# Side-chain changes in a nanobody designed against the toxin RelE

The starting design is a nanobody (VHH) modelled against a largely helical patch of the addiction module toxin RelE from unclassified Candidatus Omnitrophota. All structures and binding effects described here come from calculation, not measurement. Residues are numbered sequentially along each chain, not by an antibody scheme.

Target: MLNYYENFLVYKGAHYAVYFHAETKDSSIVNEYFERCDDVAQASLLFLVKTMADIGHIYNENKFRIEDRQNKIYCFKPREERFFCFFFTGKKIIITSAYTKKKQKLDRHELKKAIQIRREYSS

Starting design: QVQLQESGGGLVQPGGSLRLSCAASGSIEDFYLMGWYRQPPGKQREWVATILIGGKLKYADSVKGRFAISRDNAKNTVYLQMNDLKPEDTAVYYCNAFSRLRLSWGQGTQVTVSS

Modelled complex:
Amino acid sequence: MLNYYENFLVYKGAHYAVYFHAETKDSSIVNEYFERCDDVAQASLLFLVKTMADIGHIYNENKFRIEDRQNKIYCFKPREERFFCFFFTGKKIIITSAYTKKKQKLDRHELKKAIQIRREYSS
Amino acid sequence: QVQLQESGGGLVQPGGSLRLSCAASGSIEDFYLMGWYRQPPGKQREWVATILIGGKLKYADSVKGRFAISRDNAKNTVYLQMNDLKPEDTAVYYCNAFSRLRLSWGQGTQVTVSS
């Protein structure tokens, strides 16, 4: 695996550094998704990311929770957006992918994408 | 609440440069994004540039390569360096910020690009 995510730092705090997953050194689908979000959604994600990066936890499951225990996929939940992520080595969090939640139930196709992206980080 | 004050506007010839400043009354460590918008005469306000808390910079296509957003945390100030100015850049320029998930706007500074 190439470490393309290193070019897409979101925020580095005392506990974690948070990155967007990237497909190339110059492109990240989830970063492009984030850039298309409105200002409120962007600020809301950045609030959750900064909290996790600086403090190391978010207890409110309406804002952050585990979504797949087998593959250890978590989700930041800013407003109506869902940003999947996982904890990577070296105190890093990789945001894999995102979608806008339109139904009450978690979108399983989107979760599968996150799991597949995490598998690229396996050694 | 965070108060924002723009400065640095003025009259400039095409091809010239200006640097806008946006001074915040509170610590910019409390904001998650800060940006510049502009309202050309008789048109709706449009987005120009944003700087995110992590340092990432974003630009509208119409200003890429000509404008640069930056910040000085010690002065609680965000800047917009505007180069190669064109008549279509004529507008009132506003800064904004999300602090504690609240949106704040400045009062605006006029930029006029004219022969």

The binder's Tyr32 and Leu33 (CDR1) and Phe98 and Leu101 (CDR3) cover the target helix running from Asp39 to Lys50, and framework Tyr37 hydrogen-bonds to target Asp39. In CDR2, Leu52 meets target Phe34, Ile53 meets Tyr11 and Lys50, and Lys56 and Lys58 reach toward Asn31, Glu35 and Gln42. Each variant is built on and compared with the best design so far, called the template.

## 1. L52Y and I53V

Changing L52Y and I53V in CDR2 gives a much poorer predicted binder, with no reliable placement on the target. Tyrosine adds bulk where Leu52 touched target Phe34, while valine shortens the side chain lying against target Tyr11 and Lys50. Either could be responsible.

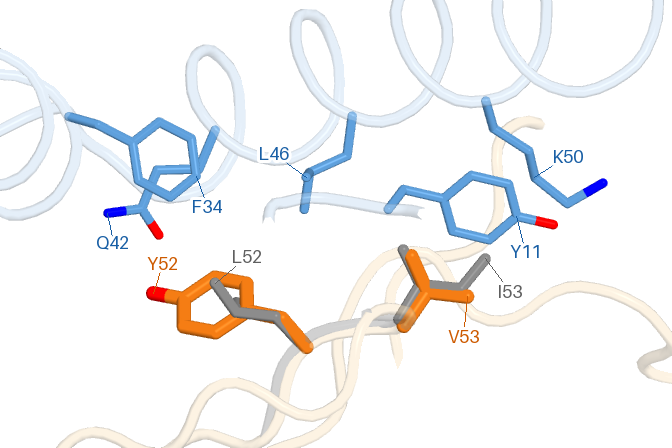
L52Y and I53V overlaid on the template's pose near target Tyr11, Phe34 and Lys50, with old side chains gray, new ones orange and target residues blue. The close-ups each come from a single predicted structure, whose polar contacts are dashed; the text counts only contacts that most of the models share.

## 2. L52Y and F98H

With L52Y and F98H, the variant is predicted to bind far better and becomes the template. Tyr52 keeps leucine's contact with target Phe34, extends to Gln42 and Leu46, and hydrogen-bonds to Gln42, plausibly because it offers both a broad ring and a hydroxyl. His98 covers target Asp39, Val40 and Ala43, as phenylalanine did.

Binder Arg100 takes over from Leu101 against target Phe47, while the contacts of Leu101 with target Ala43 and Tyr37 with target Asp39 disappear. Neither change is isolated, but the result casts suspicion on I53V in variant 1.

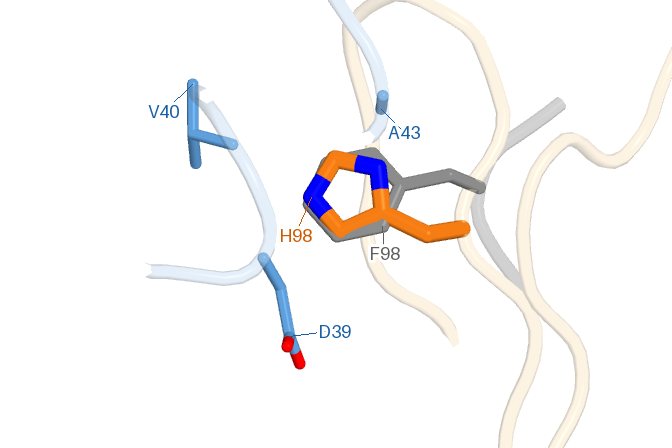
F98H beside target Asp39, Val40 and Ala43.

## 3. L33P and R100S

The pair L33P and R100S is computed to be strongly unfavorable, and no dependable pose emerges. Leu33 rested on target Asp39, Gln42 and Ala43, and Arg100 on Phe47. Both replacements have less reach, and proline may also distort CDR1.

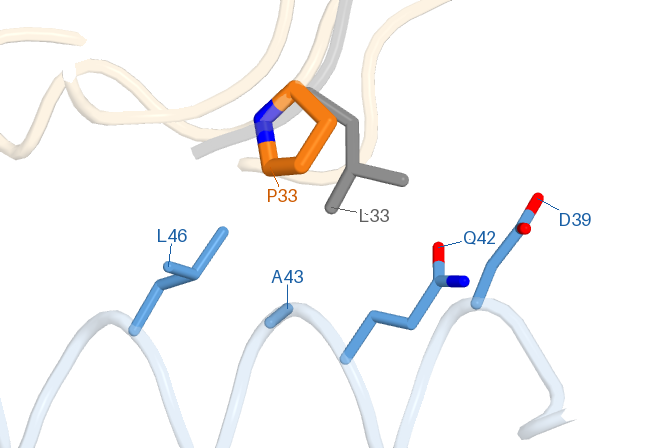
L33P overlaid on the template's pose near target Asp39, Gln42, Ala43 and Leu46.

## 4. Y52V and I53S

Together, Y52V and I53S are predicted to diminish binding greatly, leaving the pose uncertain. Valine cannot supply Tyr52's hydrogen bond to target Gln42, and serine offers little of the nonpolar surface that Ile53 set against target Tyr11, Leu46 and Lys50.

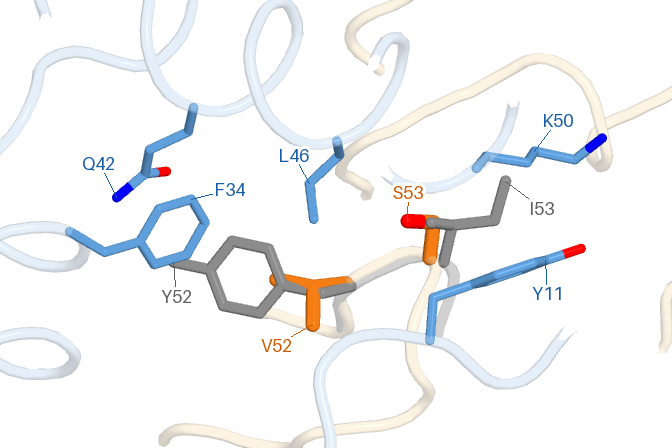
Y52V and I53S overlaid on the template's pose near target Tyr11, Phe34, Gln42, Leu46 and Lys50.

## 5. L33H and K58P

The calculation heavily disfavors L33H with K58P and finds no convincing pose. Histidine puts a polar ring where leucine fitted against target Ala43 and its neighbors. Proline removes the long chain that lay on target Glu35 and may strain the CDR2 backbone.

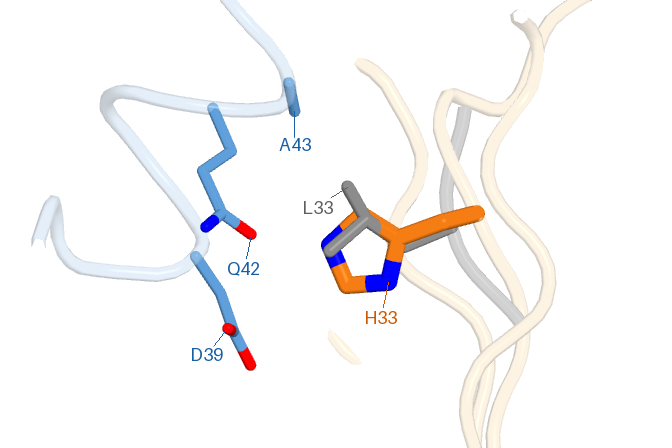
L33H overlaid on the template's pose near target Asp39, Gln42 and Ala43.

## 6. D30N and K56Y

A variant carrying D30N and K56Y is predicted to bind much worse. Asp30 in CDR1 formed a salt bridge with target Lys50, which neutral Asn30 only grazes. Tyr56 hydrogen-bonds to target Glu35 but lacks lysine's salt bridge there and its hydrogen bond to Asn31. Losing two charge pairs at once is a likely cause.

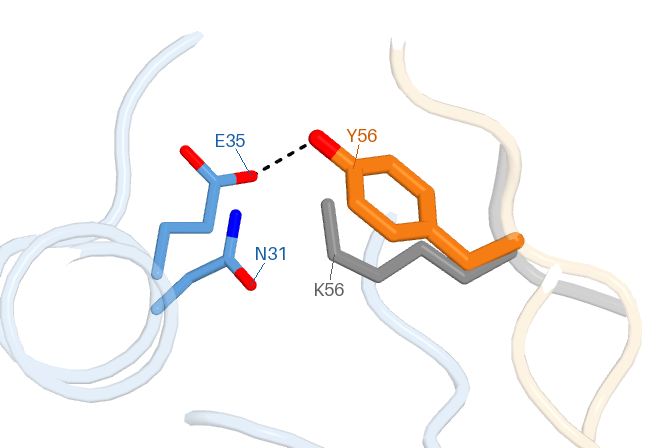
K56Y beside target Asn31 and Glu35.

## 7. L33G and R100K

Combining L33G with R100K yields a far poorer predicted binder without a settled pose. Lysine preserves the charge of Arg100, though not the flat guanidinium group that can lie against a ring such as target Phe47. Glycine is the more drastic change, removing the side chain that touched target Asp39, Gln42 and Ala43.

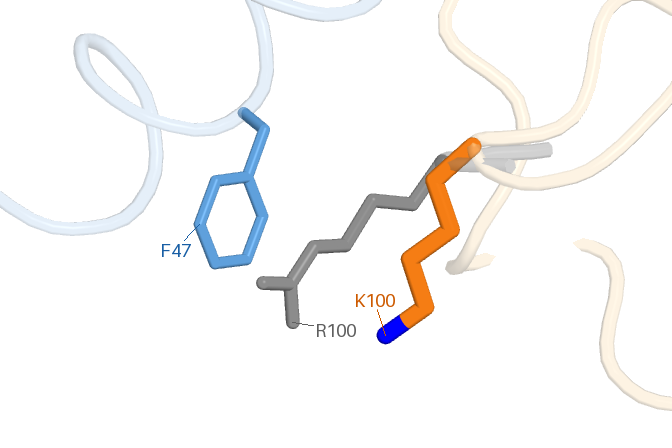
R100K overlaid on the template's pose near target Phe47.

## 8. L33G and R100P

L33G with R100P is also computed to be highly unfavorable, again with no trustworthy pose. Proline shortens the side chain facing target Phe47 and constrains CDR3. The similar outcomes with lysine and proline suggest that the shared loss of binder Leu33 matters, although both variants also lack Arg100.

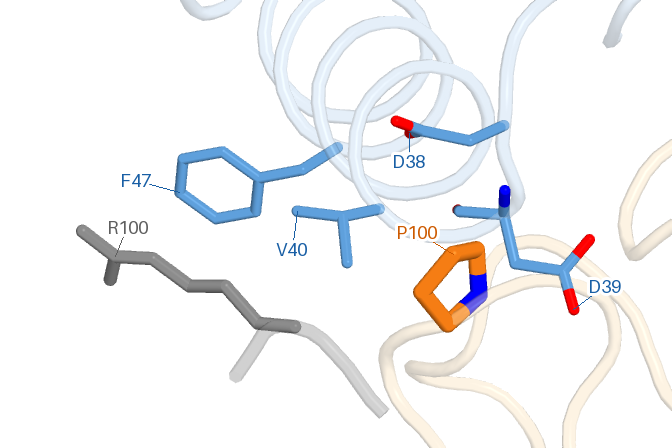
R100P overlaid on the template's pose near target Asp38, Asp39, Val40 and Phe47.

## 9. Y32L and H98Y

The changes Y32L and H98Y are predicted to boost binding, and both pass into the template. Leu32 retains tyrosine's contacts with target Ala43, Leu46 and Phe47, a nonpolar patch suited to an aliphatic side chain. Tyr98 covers target Asp39, Val40 and Ala43, as histidine did.

Binder Leu101 returns to target Ala43 and Phe47 as Arg100 leaves, while Leu33 loses target Asp39 and Lys56 loses its bond to target Asn31. A closer nonpolar fit is possible, but the contacts do not clearly explain the gain.

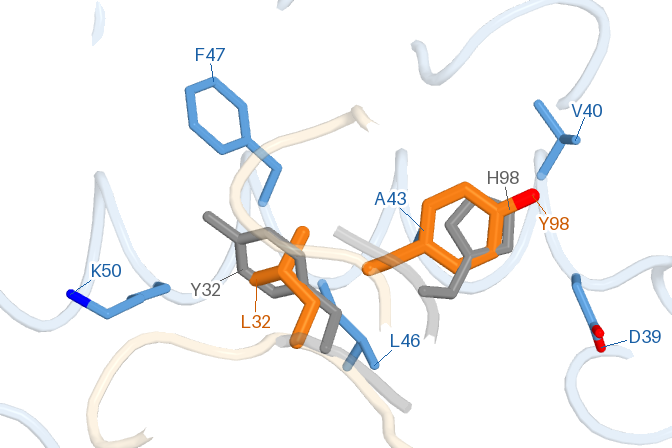
Y32L and H98Y beside target Asp39, Val40, Ala43, Leu46 and Phe47.

## 10. Y98K and L101Y

Introducing Y98K and L101Y into CDR3 makes a poorer predicted binder. Lys98 touches the same target residues as tyrosine, with no evident salt bridge to Asp39. Tyr101 makes no stable contact, whereas leucine covered target Ala43, Ser44 and Phe47, so the ring may fit badly. Binder Arg100 returns to Phe47 and Lys56 regains target Asn31, but Asp30 and Leu33 each lose a packing contact.

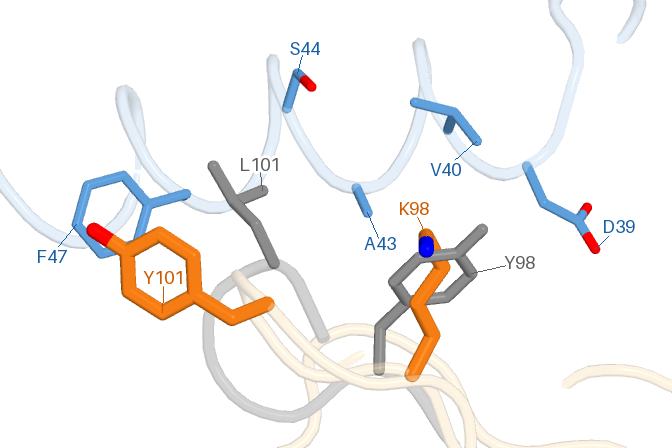
Y98K and L101Y beside target Asp39, Val40, Ala43, Ser44 and Phe47.

## 11. Y52E and I53F

Y52E with I53F is strongly disfavored by the calculation, which cannot place the binder with confidence. Glutamate brings a charge to the site that tyrosine filled beside target Phe34 and Leu46. Phenylalanine remains nonpolar but may be too bulky for isoleucine's place against target Tyr11 and Lys50.

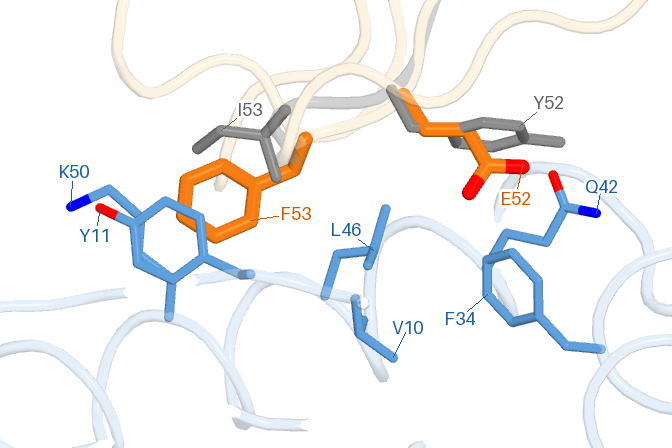
Y52E and I53F overlaid on the template's pose near target Tyr11, Phe34, Gln42, Leu46 and Lys50.

## 12. K56R and K58N

With K56R and K58N in CDR2, the design is a better predicted binder and becomes the template. Arg56 gives up lysine's salt bridge with target Glu35, instead hydrogen-bonding to the backbone of target Asn7 and lying against Phe8 and Leu9. Asn58 stays in contact with Glu35. Arginine's length and hydrogen-bond donors plausibly suit this new site, though the two changes cannot be separated.

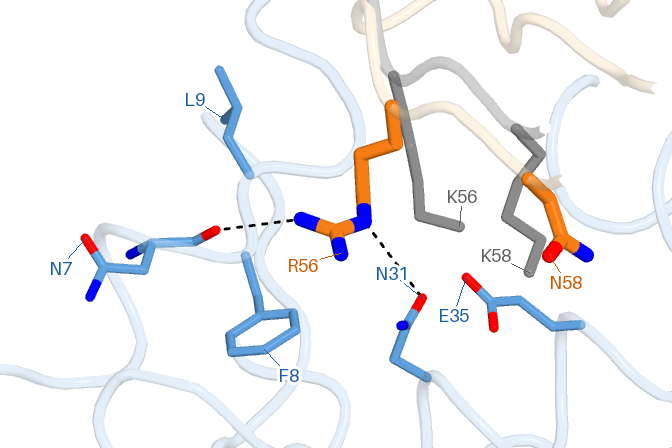
K56R and K58N beside target Asn7, Phe8, Leu9 and Glu35.

## 13. Y52L and N58K

Restoring two starting residues through Y52L and N58K is predicted to diminish binding sharply. Leu52 touches only target Phe34, forfeiting Gln42 and Leu46. Lys58 keeps target Glu35 and bonds to Gln42, while binder Arg56 trades its bond to target Asn7 for a salt bridge with Glu35. Binder Leu33 and Ile53 also alter their contacts. Since Lys58 accompanied earlier gains, losing Tyr52 seems the likelier cause.

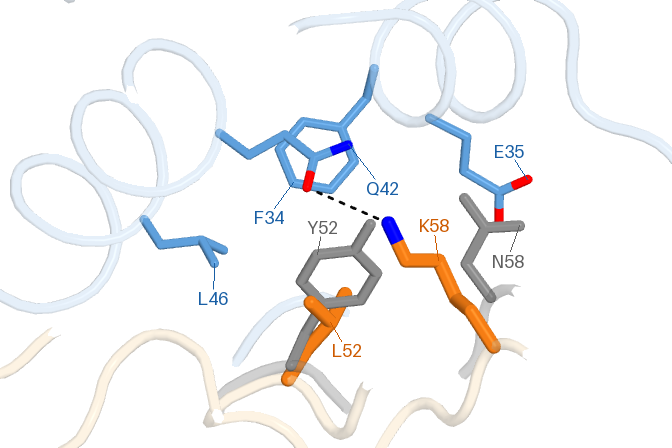
Y52L and N58K beside target Phe34, Glu35, Gln42 and Leu46.

## 14. N58Y and Y98S

The variant with N58Y and Y98S is predicted to bind far worse, and its pose shifts. Tyr58 touches target Glu35, as asparagine did. In this template Tyr98 hydrogen-bonds to target Asp39 as well as covering Asp39, Val40 and Ala43, whereas Ser98 merely brushes Ala43. A hydroxyl apparently cannot stand in for the whole side chain.

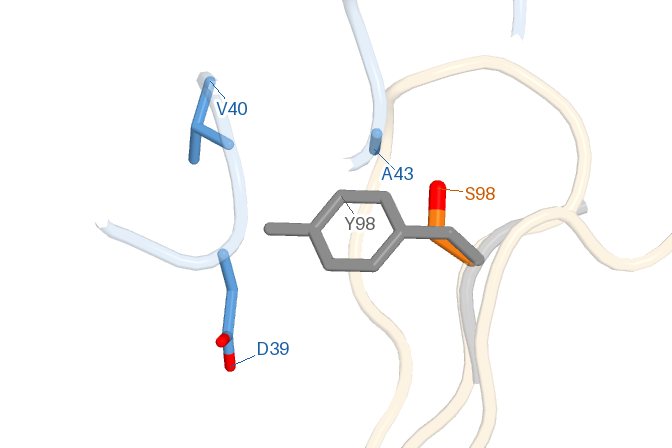
Y98S beside target Asp39, Val40 and Ala43.

## 15. R56M and Y98H

R56M plus Y98H is computed to be very unfavorable and gives no reliable pose. Methionine cannot donate arginine's hydrogen bond to the target Asn7 backbone, and histidine has less reach than tyrosine toward target Asp39. His98 served in an earlier template, so its effect may depend on the surrounding residues.

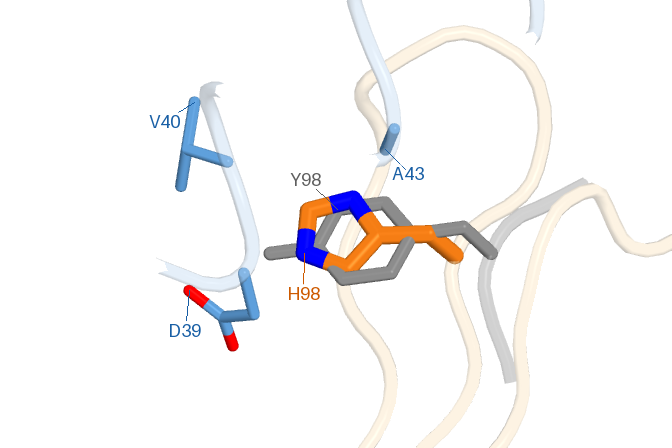
Y98H near target Asp39, Val40 and Ala43.

## 16. R56I and Y98H

Pairing R56I with Y98H produces a much poorer predicted binder. The pose moves, neither new residue holds a lasting contact, and binder Leu101 leaves target Ala43 and Phe47. As in variant 15, the side chains that bonded to target Asn7 and Asp39 are both gone, and these may help orient the binder.

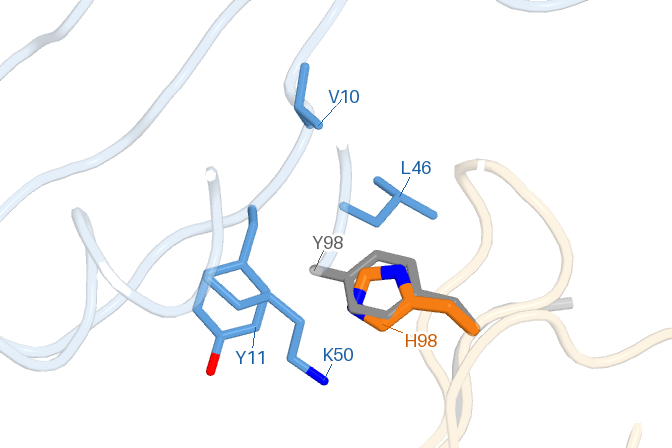
Y98H with the template overlaid on the new pose, showing target Val10, Tyr11, Leu46 and Lys50.

## 17. I53M and N96Y

The calculation strongly disfavors I53M with N96Y, and the pose is unresolved. Flexible methionine replaces the branched side chain against target Tyr11, Leu46 and Lys50. In CDR3, Asn96 only skimmed target Asp39, and a tyrosine there may crowd the interface.

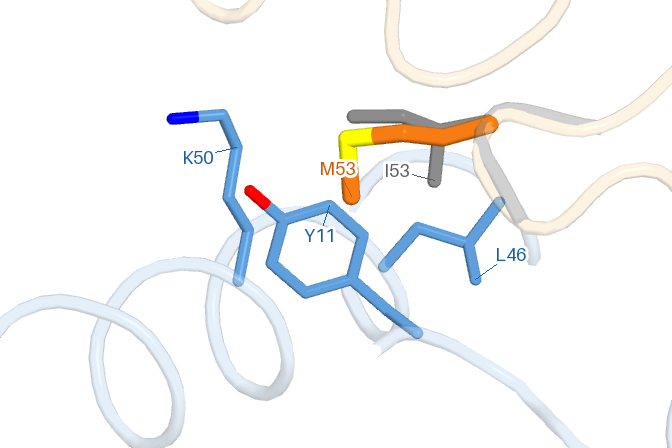
I53M overlaid on the template's pose near target Tyr11, Leu46 and Lys50.

## 18. I53V and R56M

With I53V and R56M, the variant is predicted to bind much worse and lacks a credible pose. Valine trims the side chain facing target Tyr11, Leu46 and Lys50, while methionine removes the hydrogen-bond donor for target Asn7. Both changes appeared in earlier unfavorable pairs, so either may contribute.

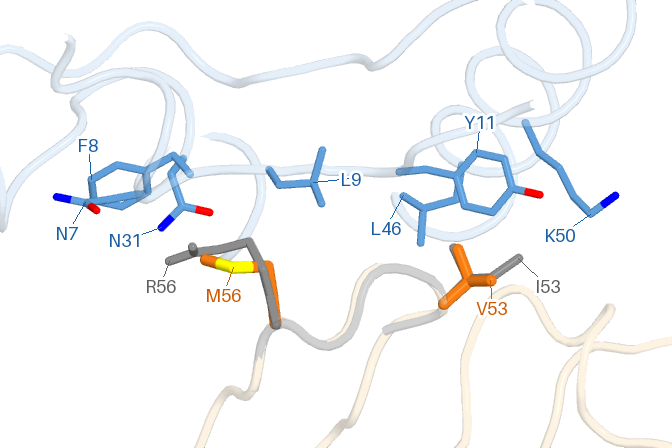
I53V and R56M overlaid on the template's pose near target Asn7, Phe8, Leu9, Tyr11, Leu46 and Lys50.

## The best design and what the target wants

Variant 12 is the best design overall, carrying Y32L, L52Y, K56R, K58N and F98Y relative to the start. It is a far better predicted binder than the starting design, and its interface is modelled with confidence.

Final design: QVQLQESGGGLVQPGGSLRLSCAASGSIEDFLLMGWYRQPPGKQREWVATIYIGGRLNYADSVKGRFAISRDNAKNTVYLQMNDLKPEDTAVYYCNAYSRLRLSWGQGTQVTVSS

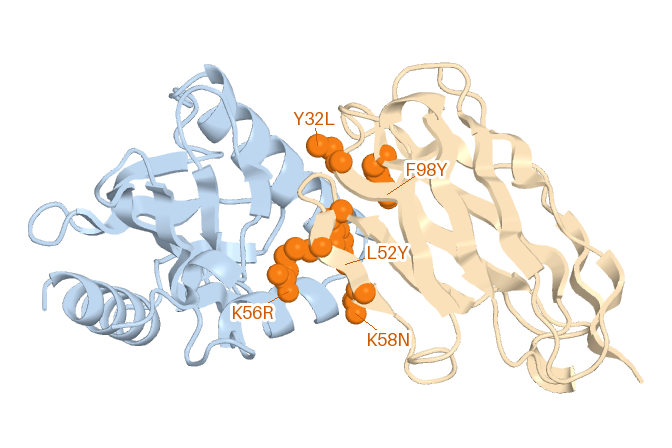
The final complex, with the target pale blue, the binder pale orange and the side chains that differ from the start as orange spheres.

The predictions favor nonpolar cover for target Ala43, Leu46 and Phe47, supplied by binder leucines at 32, 33 and 101. They favor tyrosines at binder positions 52 and 98, each combining packing with a hydrogen bond, to target Gln42 and Asp39 respectively. Binder Ile53 fits against target Tyr11, Leu46 and Lys50, while neighboring Gly54 makes a backbone hydrogen bond with target Val10.

Around this core, the favored binder has an acidic Asp30 for target Lys50, a long hydrogen-bond donor in Arg56 for the target Asn7 backbone, and Asn58 beside target Glu35.

Because every change came in a pair, the cautions for single positions are inferences. The predictions argue most consistently against replacing binder Leu33 or Ile53, since every such variant loses a dependable pose. They also disfavor variants with a smaller or acidic residue at 52, an uncharged residue at 56, serine or lysine at 98, or tyrosine at 101.